# Antibody variants against a bacterial phosphotransferase

The target was a bacterial phosphotransferase: MTPLIDKSEIRTLIPHSGTMCLLDGVVRWDDESIVCITNTHRDANNPLRRDGQLSALHALEYGAQAAAIHGGLRARAAGTTAPPCYLAALRDAHLHVGRLDDLTSALEVRARRLFGGAGNTIYQCAISAGDTPVAEGRVTIMLRP

The starting Fv, numbered sequentially along each chain (H: marks heavy, L: light, and target residues have no prefix): VH: QVQLQESGPGLVKPSETLSLTCTVSGFSLTDDYLHWVRQAPGKGLEWLGVIDYMGSADYNTPFTSRLTISVDTSKNQFSLKLSSVTAADTAVYYCARSDFFFTLHWGQGTLVTVSS VL: EIVLTQSPDFQSVTPKEKVTITCRASQSIGNQLHWYQQKPDQSPKLLIKNASILQSGIPSRFSGSGSGTDFTLTINSLEAEDAATYYCQQLGSKPRTFGQGTKLEIK

Computed backbone of the complex, before any changes:
């Protein structure tokens, strides 16, 4: 399946460059949610690997990038450009695996906007390998002035 | 609200094909996983398979030669066909939708009896 | 394929008692185990996701624990409405499999 938005377009929406751009495509998005897909958890050159392994602790960085992409897409649809942003907080994080690099299926990375205000936005994130849960949590994305 | 409703004939003759439809209301099926599970009378739950929103299905091993699961996203419908049925296929058949956090939301189930 | 063995198969329980149901997997499944409640003539209802995550709307007297191969569902201070059959399900590999079930009845 060809993604709705490919990796080259993702690179125009978020500040991450090179191998730190963790998501490979956007499958679907609307005003409140985004679904992304990636195989970068299997890349030996993934910059988050330590001692050859990609810890599941990084799953919510994948979630945060999906949230950032969603913010960029919302701004573009509104005729503006999103300011730079960063991951300000993680809450209610649950990990269901120890490491990501041995998962053979593509990761699905889902983010749903819960609400936004005064320069921050909260997303509920879920990461899976196919239909198998991998991680979930709530991320706070803050805009940089 | 998203609701799931299984439908199909309650009685199927041996050797024929059992056909069921799961209709989802209140939402589009463009990014959901749908499961089929059955339960023979007085018995436990048996997972039959799963289909993704792109139509790719995985089946429980004993069913790979007889079972087809399909999706029609334009109709918000999932279908199950089980060929060459016997009395052992008599069961309540459930469809279940995987939500955003991969929690299953179950239909009410429909009893299918295989008998002459 | 992964076999789940529940214990006990059946238990008759006095209200207010603590009930413990176990599920043992034939291979390690991490925390990829769900618990369901099924009352007569009803569809299964998810209680606990991924071994320990209590689902919204489920009373706090229910809890889950365990990882690897040994998992426990606990009902702390049983209520009459908890009479049901309980199933574990694994998501550690395909095919997905269920335990054989544990039936709880009220004395």
């Amino acid at each position: 399946m060809t993604p709705l938005i490919d990796k080259s377009e993702i690179r125009t929406l978020i500040p991450h460059s090179g191998t730190m751009c963790l998501l490979d495509g956007v499958v679907r998005w609307d005003d409140e949610s985004i679904v992304c897909i990636t195989n970068t958890h299997r890349d030996a050159n993934n910059p988050l690997r330590r001692d050859g392994q990609l810890s599941a602790l990084h799953a919510l960085e994948y979630g945060a990038q999906a949230a950032a992409i969603h913010g960029g897409l919302r701004a573009r649809a509104a005729g503006t450009t999103a300011p730079p942003c960063y991951l300000a907080a993680l809450r209610d994080a649950h990990l269901h695996v120890g490491r990501l690099d041995d998962l053979t299926s593509a990761l699905e990375v889902r983010a749903r906007r819960l609400f936004g205000g005064a320069g921050n936005t909260i997303y509920q994130c879920a990461i899976s390998a196919g239909d198998t849960p991998v991680a979930e949590g709530r991320v706070t994305i803050m805009l940089r002035p | 609200q998203v609701q799931l409703q299984e439908s199909g004939p309650g009685l199927v003759k041996p050797s024929e094909t059992l056909s069921l439809t799961c209709t989802v209301s209140g939402f589009s099926l463009t990014d959901d996983y749908l499961h089929w599970v059955r339960q023979a009378p007085g018995k436990g739950l048996e997972w039959l398979g799963v289909i993704d929103y792109m139509g790719s299905a995985d089946y429980n091993t004993p069913f790979t030669s007889r079972l087809t699961i399909s999706v029609d996203t334009s109709k918000n419908q999932f279908s199950l066909k089980l060929s060459s049925v016997t009395a052992a296929d008599t069961a309540v058949y459930y469809c279940a939708r995987s939500d955003f956090f991969f929690t299953l939301h179950w239909g009410q189930g429909t009893l299918v009896t295989v008998s002459s | 394929e992964i076999v789940l063995t529940q214990s006990p198969d059946f238990q008759s329980v006095t209200p207010k008692e603590k009930v413990t149901i176990t599920c043992r997997a034939s291979q390690s499944i991490g925390n990829q185990l769900h618990w369901y409640q099924q009352k007569p003539d009803q569809s299964p209802k998810l209680l606990i996701k991924n071994a320990s995550i209590l689902q919204s709307g489920i009373p706090s007297r229910f809890s889950g624990s365990g990882s690897g191969t040994d998992f426990t569902l606990t009902i702390n201070s049983l209520e009459a409405e908890d009479a049901a059959t309980y199933y574990c399900q694994q998501l550690g590999s395909k095919p997905r499999t269920f335990g054989q079930g544990t039936k709880l009845e009220i004395k």

All structures, and every verdict on whether a change helped, hurt or preserved binding, were computed rather than measured.

## 1. L:Asn31 to Glu

L:Asn31, in CDR-L1, lay against His96 and hydrogen-bonded to it and to the Leu95 backbone. With Glu in its place, the antibody was predicted to bind better, and this variant became the baseline.

Glu kept the His96 contacts and traded the Leu95 bond for a backbone-to-backbone bond with His96. Nearby, L:Asn50 gained a hydrogen bond to His96 and contact with Pro133, while L:Ile53 reached Glu136. The benefit probably came from better seating of this whole patch.

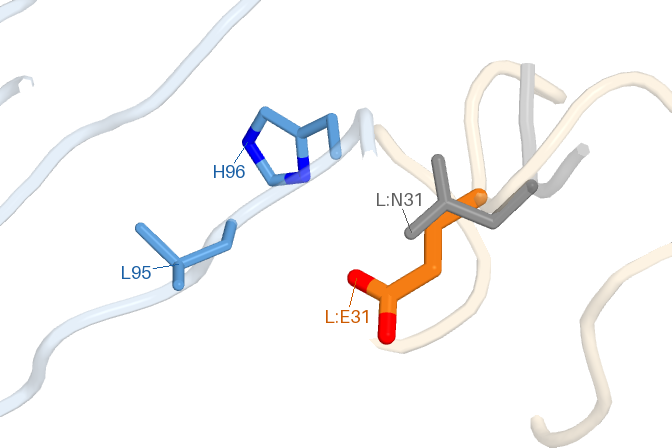
L:Asn31 to Glu beside Leu95 and His96, with the old side chain gray, the new one orange and target residues blue. Only one of the repeated predictions is pictured each time, with dashes for its possible hydrogen bonds; the description keeps to bonds found in a majority of the models.

## 2. L:Asn50 to His

In CDR-L2, L:Asn50 hydrogen-bonded to His96 and rested against it and Pro133. Per the model, His here probably lowered affinity sharply, so the baseline stood.

The ring preserved the packing but not the hydrogen bond, and L:Glu31 also lost its bonds to His96. A bulkier imidazole apparently could not reproduce the amide's geometry.

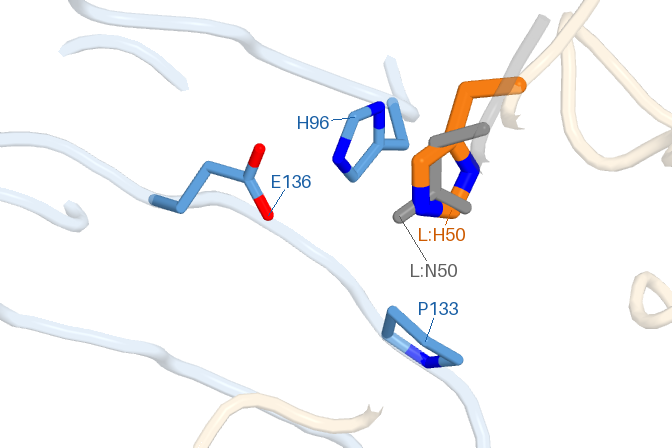
L:Asn50 to His, with His96, Pro133 and Glu136.

## 3. H:Thr30 to Ile, H:Leu104 to Met, L:Ser52 to Gly

H:Thr30 (CDR-H1) grazed Arg28, L:Ser52 (CDR-L2) grazed His94, and H:Leu104 (CDR-H3) had no lasting target contact. The short version of the prediction: likely better binding. All three changes entered the baseline.

H:Ile30 packed against Arg28, as did H:Asp31, and L:Asn50 gained a hydrogen bond to Glu136. Neither H:Met104 nor L:Gly52 steadily engaged the target. Ile may suit the aliphatic stretch of the arginine, but no change was tested alone, so none can take the credit.

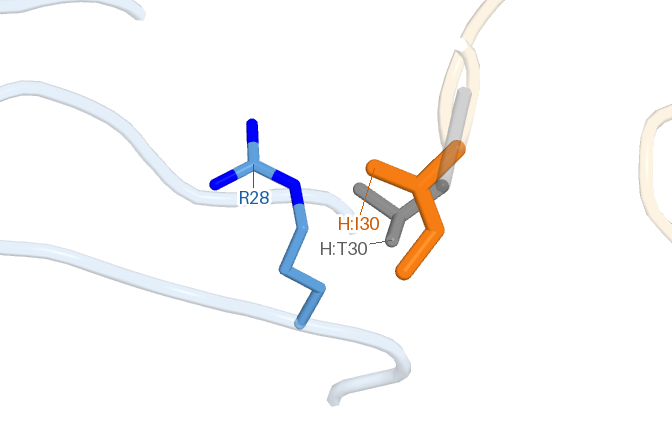
H:Thr30 to Ile beside Arg28.

## 4. H:Phe100 to Met

H:Phe100, in CDR-H3, covered Ser33, Val35, Arg110, Ala111 and Arg112, with its backbone hydrogen-bonded to Arg110. In the Met variant, modelled binding was far weaker than in the baseline, and Phe stayed.

Met retained only the packing on Arg110 and Arg112, and H:Phe102 lost its contact with Arg110. A slender, flexible chain seemed a poor substitute for a broad ring lying across these strands.

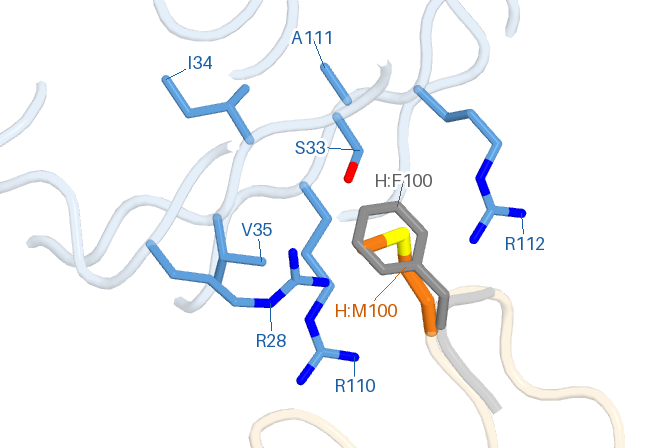
H:Phe100 to Met, with Ser33, Val35, Arg110, Ala111 and Arg112.

## 5. L:Glu31 to Asn, L:Asn50 to His, L:Ile53 to Leu

L:Glu31 hydrogen-bonded to His96, L:Asn50 bridged His96 and Glu136, and L:Ile53 (CDR-L2) leaned on His94 and Glu136. Evaluated together, these changes gave a much looser predicted binder than the baseline and were dropped.

L:Asn31 kept a hydrogen bond to His96 but lost the backbone pairing and packing. L:His50 made no hydrogen bonds to the target, and L:Leu53 missed Glu136. The histidine had already fared badly alone and could account for much of the loss.

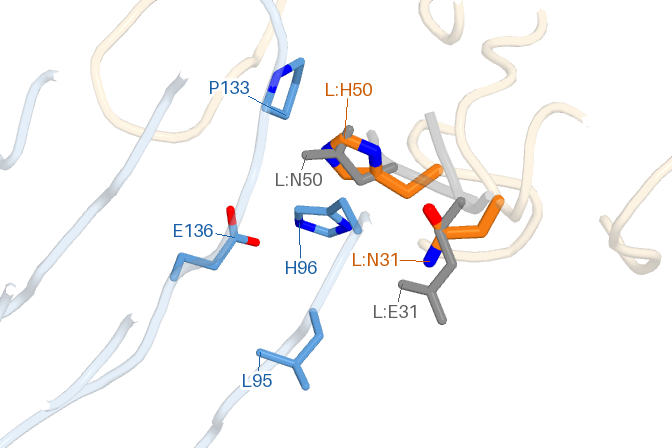
L:Asn50 to His and L:Glu31 to Asn, with Leu95, His96, Pro133 and Glu136.

## 6. H:Phe100 to Tyr, L:Leu91 to Ile, L:Lys94 to Thr

H:Phe100 lay across the strands around Arg110. In CDR-L3, L:Leu91 touched Pro133 and L:Lys94 formed a salt bridge with Asp131. With these changes in place, the antibody was expected to bind far worse, and none was kept.

The variant could not be placed reliably on the target, leaving no contacts to interpret. Burying a hydroxyl, adding a β-branch or removing a charge could each have contributed.

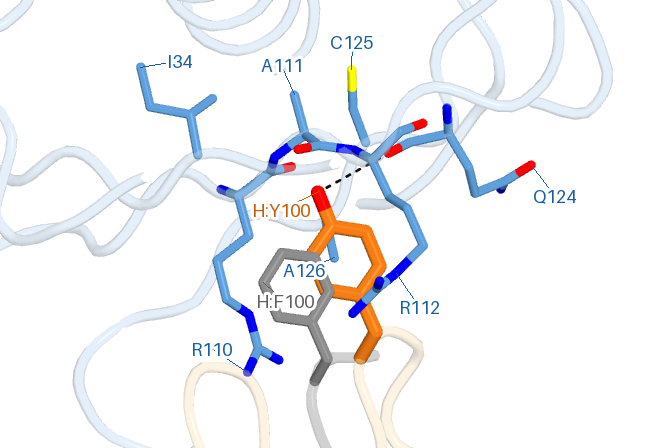
H:Phe100 to Tyr, with Ile34, Arg110 through Arg112, and Gln124 through Ala126.

## 7. H:Leu29 to Ile

H:Leu29, in CDR-H1, made no persistent contact with the target. According to the model, Ile probably raised affinity, and the variant became the baseline.

Ile made no persistent contact either. Elsewhere, H:Tyr53 gained packing and a hydrogen bond with Glu108, while H:Asp31 lost packing on Arg28 and H:Phe101 on Ala126. The new branching may have adjusted neighbouring loops, though the contacts offer no direct explanation.

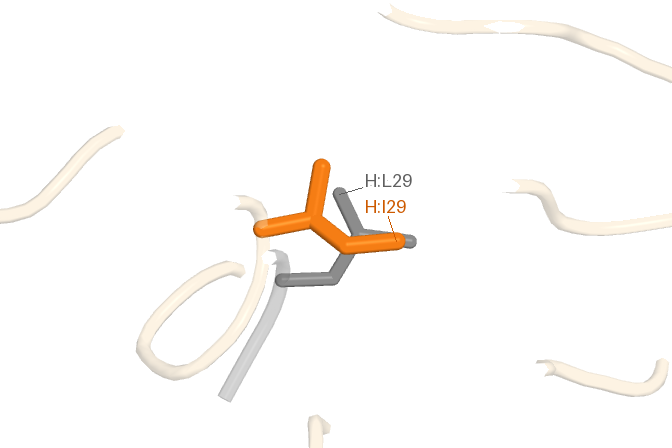
H:Leu29 to Ile, with no target residue close enough to draw.

## 8. H:Val50 to Asn, H:Tyr53 to Asp, L:Gln32 to Tyr

In CDR-H2, H:Val50 brushed Asp131 and H:Tyr53 hydrogen-bonded to Glu108. L:Gln32 (CDR-L1) sat against Pro133 and bonded to its backbone. In brief, the prediction was much worse binding, and the baseline held.

H:Asn50 hydrogen-bonded to Asp131, and H:Asp53 formed a salt bridge with Arg28. However, the H:Tyr53 contacts with Glu108 vanished, L:Tyr32 lacked the Pro133 bond, and L:Glu31 lost its backbone pairing with His96. The new polar contacts apparently could not compensate.

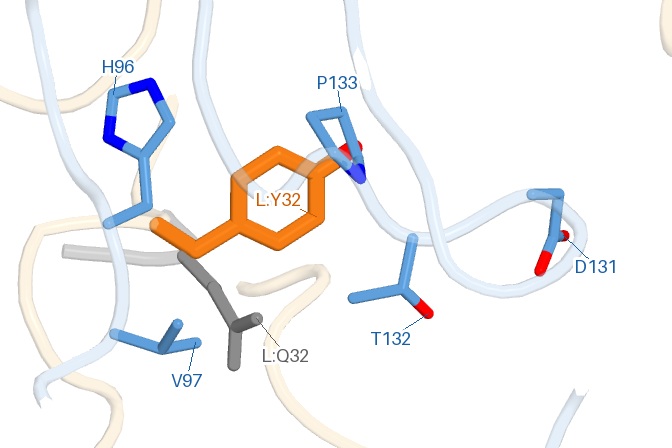
L:Gln32 to Tyr, with His96, Val97, Asp131, Thr132 and Pro133.

## 9. L:Asn50 to His

This change returned on a baseline where L:Asn50 hydrogen-bonded to Glu136 as well as His96. In the His variant, computed binding was far weaker, so Asn remained.

The ring still touched His96 and Pro133, but the hydrogen bonds disappeared and L:Glu31 lost its hold on His96. As in variant 2, the damage spread to a neighbour, suggesting that the patch depends on a compact amide here.

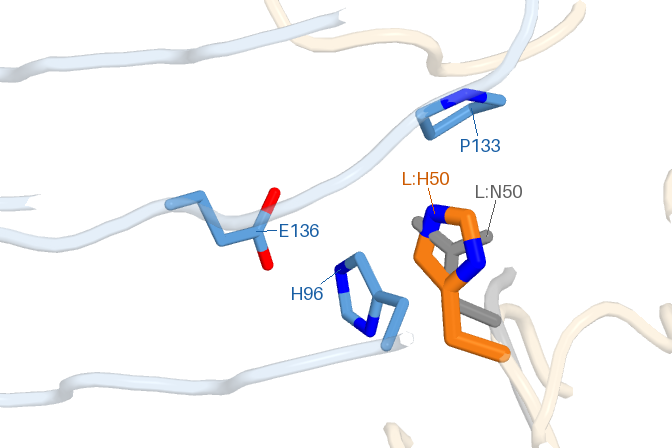
L:Asn50 to His beside His96, Pro133 and Glu136.

## 10. H:Tyr53 to Asp

H:Tyr53 packed against Glu108 and hydrogen-bonded to it. This time Asp was evaluated alone, and it gave a far looser predicted binder than the baseline. It was discarded.

Asp found no stable partner, not even Arg28 as in variant 8. Both variants gave up this position's Glu108 contacts, probably because a short carboxylate offers neither the ring's surface nor its hydrogen-bond donor.

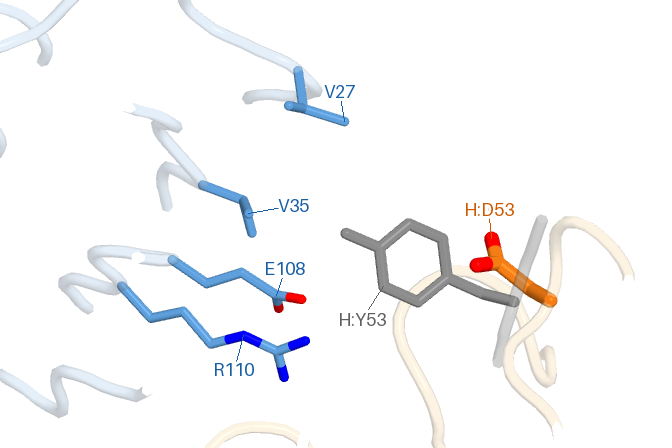
H:Tyr53 to Asp, with Val27, Val35, Glu108 and Arg110.

## 11. L:Gly30 to Ser, L:Gln32 to Leu, L:Arg96 to Leu

L:Gly30 (CDR-L1) skimmed His96, and L:Gln32 bonded to the Pro133 backbone. L:Arg96 (CDR-L3) formed a salt bridge with Asp131 and hydrogen-bonded to its backbone and to Thr132. With all three replaced, the antibody was predicted to bind far worse, and the baseline was unchanged.

No trustworthy binding geometry emerged. Leucine side chains cannot make those polar interactions, a plausible cause, although the individual effects were not separated.

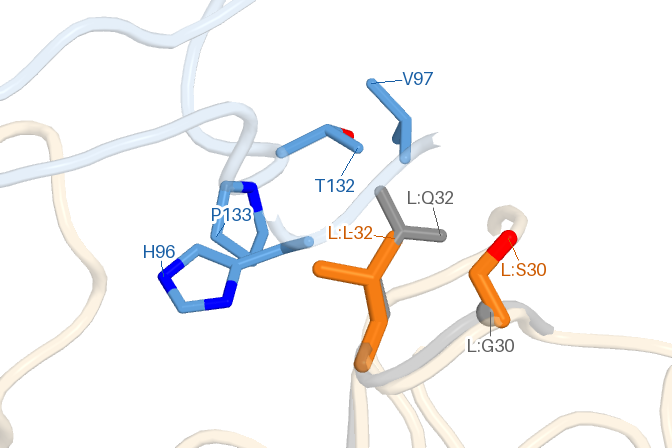
L:Gln32 to Leu and L:Gly30 to Ser, laid onto the baseline's pose, with His96, Val97, Thr132 and Pro133.

## 12. H:Val50 to Tyr

H:Val50 made only glancing contact with Asp131. Per the model, Tyr probably left affinity about the same, and Val was retained.

Tyr packed against Asp131 and hydrogen-bonded to it, but L:Lys94 lost its salt bridge there and L:Arg96 its bond to the backbone. Gains and losses around the aspartate seem to have cancelled.

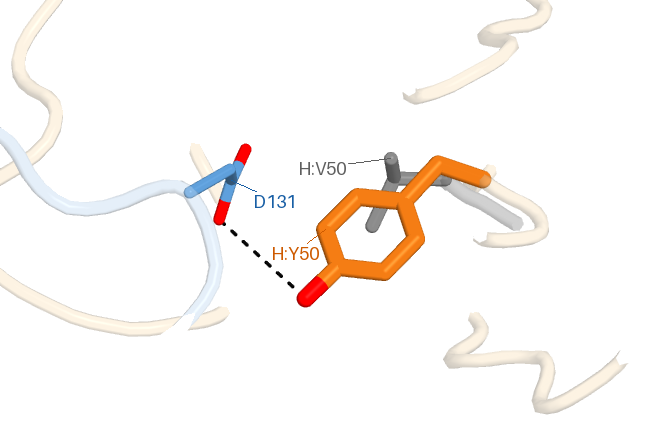
H:Val50 to Tyr beside Asp131.

## 13. L:Gln32 to Tyr

L:Gln32, which touched Pro133 and bonded to its backbone, was now changed alone. The computed verdict, in short: likely much worse binding. Gln stayed.

Tyr kept the backbone bond this time and spread over His96, Val97, Thr132 and Pro133. Yet L:Glu31 lost its backbone pairing with His96, as in variant 8, and L:Asn50 lost its bond to Glu136. The ring probably won its extra contacts by crowding its neighbours.

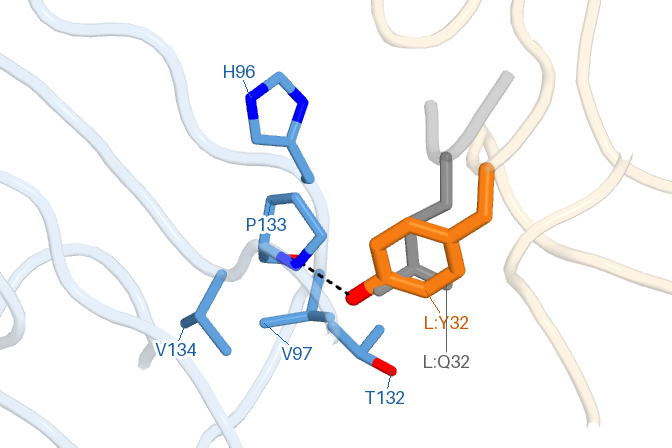
L:Gln32 to Tyr, with His96, Val97, Thr132, Pro133 and Val134.

## 14. H:Tyr33 to Arg

H:Tyr33, in CDR-H1, hydrogen-bonded to Glu108 and lay against it, Gly130 and Asp131. In the Arg variant, predicted binding was weaker than in the baseline, and the change was not kept.

Arg formed a salt bridge with Glu108 and still touched Asp131, but lost the other packing and sat close to Arg110. Like-charge repulsion and the missing ring plausibly outweighed the new ion pair.

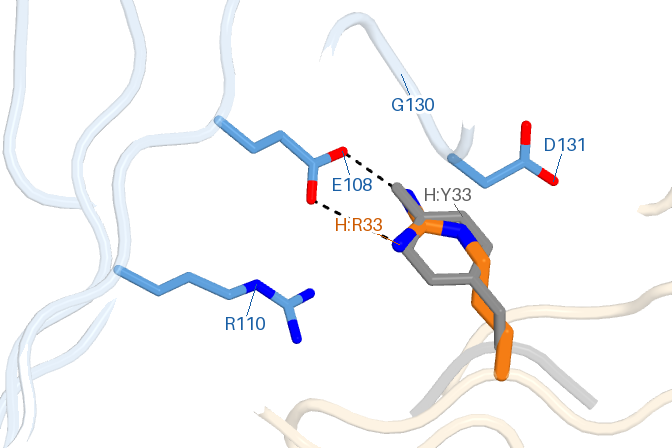
H:Tyr33 to Arg, with Glu108, Arg110, Gly130 and Asp131.

## The final design and what the target wants

Variant 7 was the best overall, with far better predicted binding than the start and a confidently modelled interface. It carried H:Leu29 to Ile, H:Thr30 to Ile, H:Leu104 to Met, L:Asn31 to Glu and L:Ser52 to Gly.

Its sequence: VH: QVQLQESGPGLVKPSETLSLTCTVSGFSIIDDYLHWVRQAPGKGLEWLGVIDYMGSADYNTPFTSRLTISVDTSKNQFSLKLSSVTAADTAVYYCARSDFFFTMHWGQGTLVTVSS VL: EIVLTQSPDFQSVTPKEKVTITCRASQSIGEQLHWYQQKPDQSPKLLIKNAGILQSGIPSRFSGSGSGTDFTLTINSLEAEDAATYYCQQLGSKPRTFGQGTKLEIK

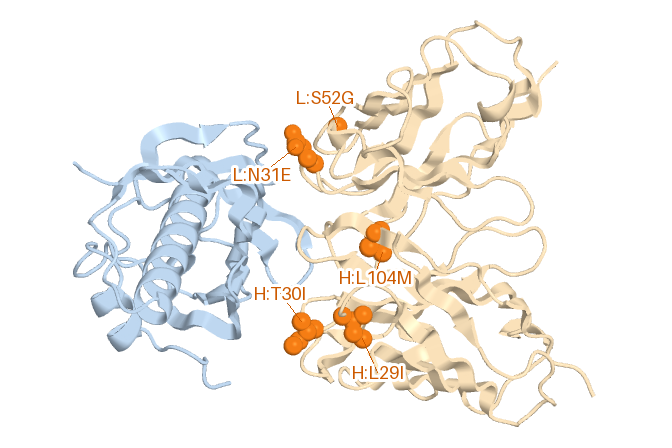
The final complex, with the target pale blue, the binder pale orange and side chains that differ from the start as orange spheres.

On the heavy chain, the predictions favor aromatics against the target's strands: H:Phe100 across Arg110 through Arg112, accompanied by H:Phe101 and H:Phe102, and H:Tyr33 and H:Tyr53 bonding to Glu108. They also favor H:Ile29 behind the interface, next to where H:Ile30 and H:Asp31 meet Arg28.

On the light chain, they favor closely fitted polar groups: L:Glu31 at His96, L:Asn50 between His96 and Glu136, and L:Gln32 at the Pro133 backbone. Positive charges face the target's acids, with L:Lys49 at Glu136 and L:Lys94 and L:Arg96 at Asp131, though none was tested alone.

The predictions argue against trading the tested heavy-chain rings for flexible or charged side chains, and against putting rings in place of L:Gln32 or L:Asn50. A new contact is unlikely to help if it costs the neighbours theirs.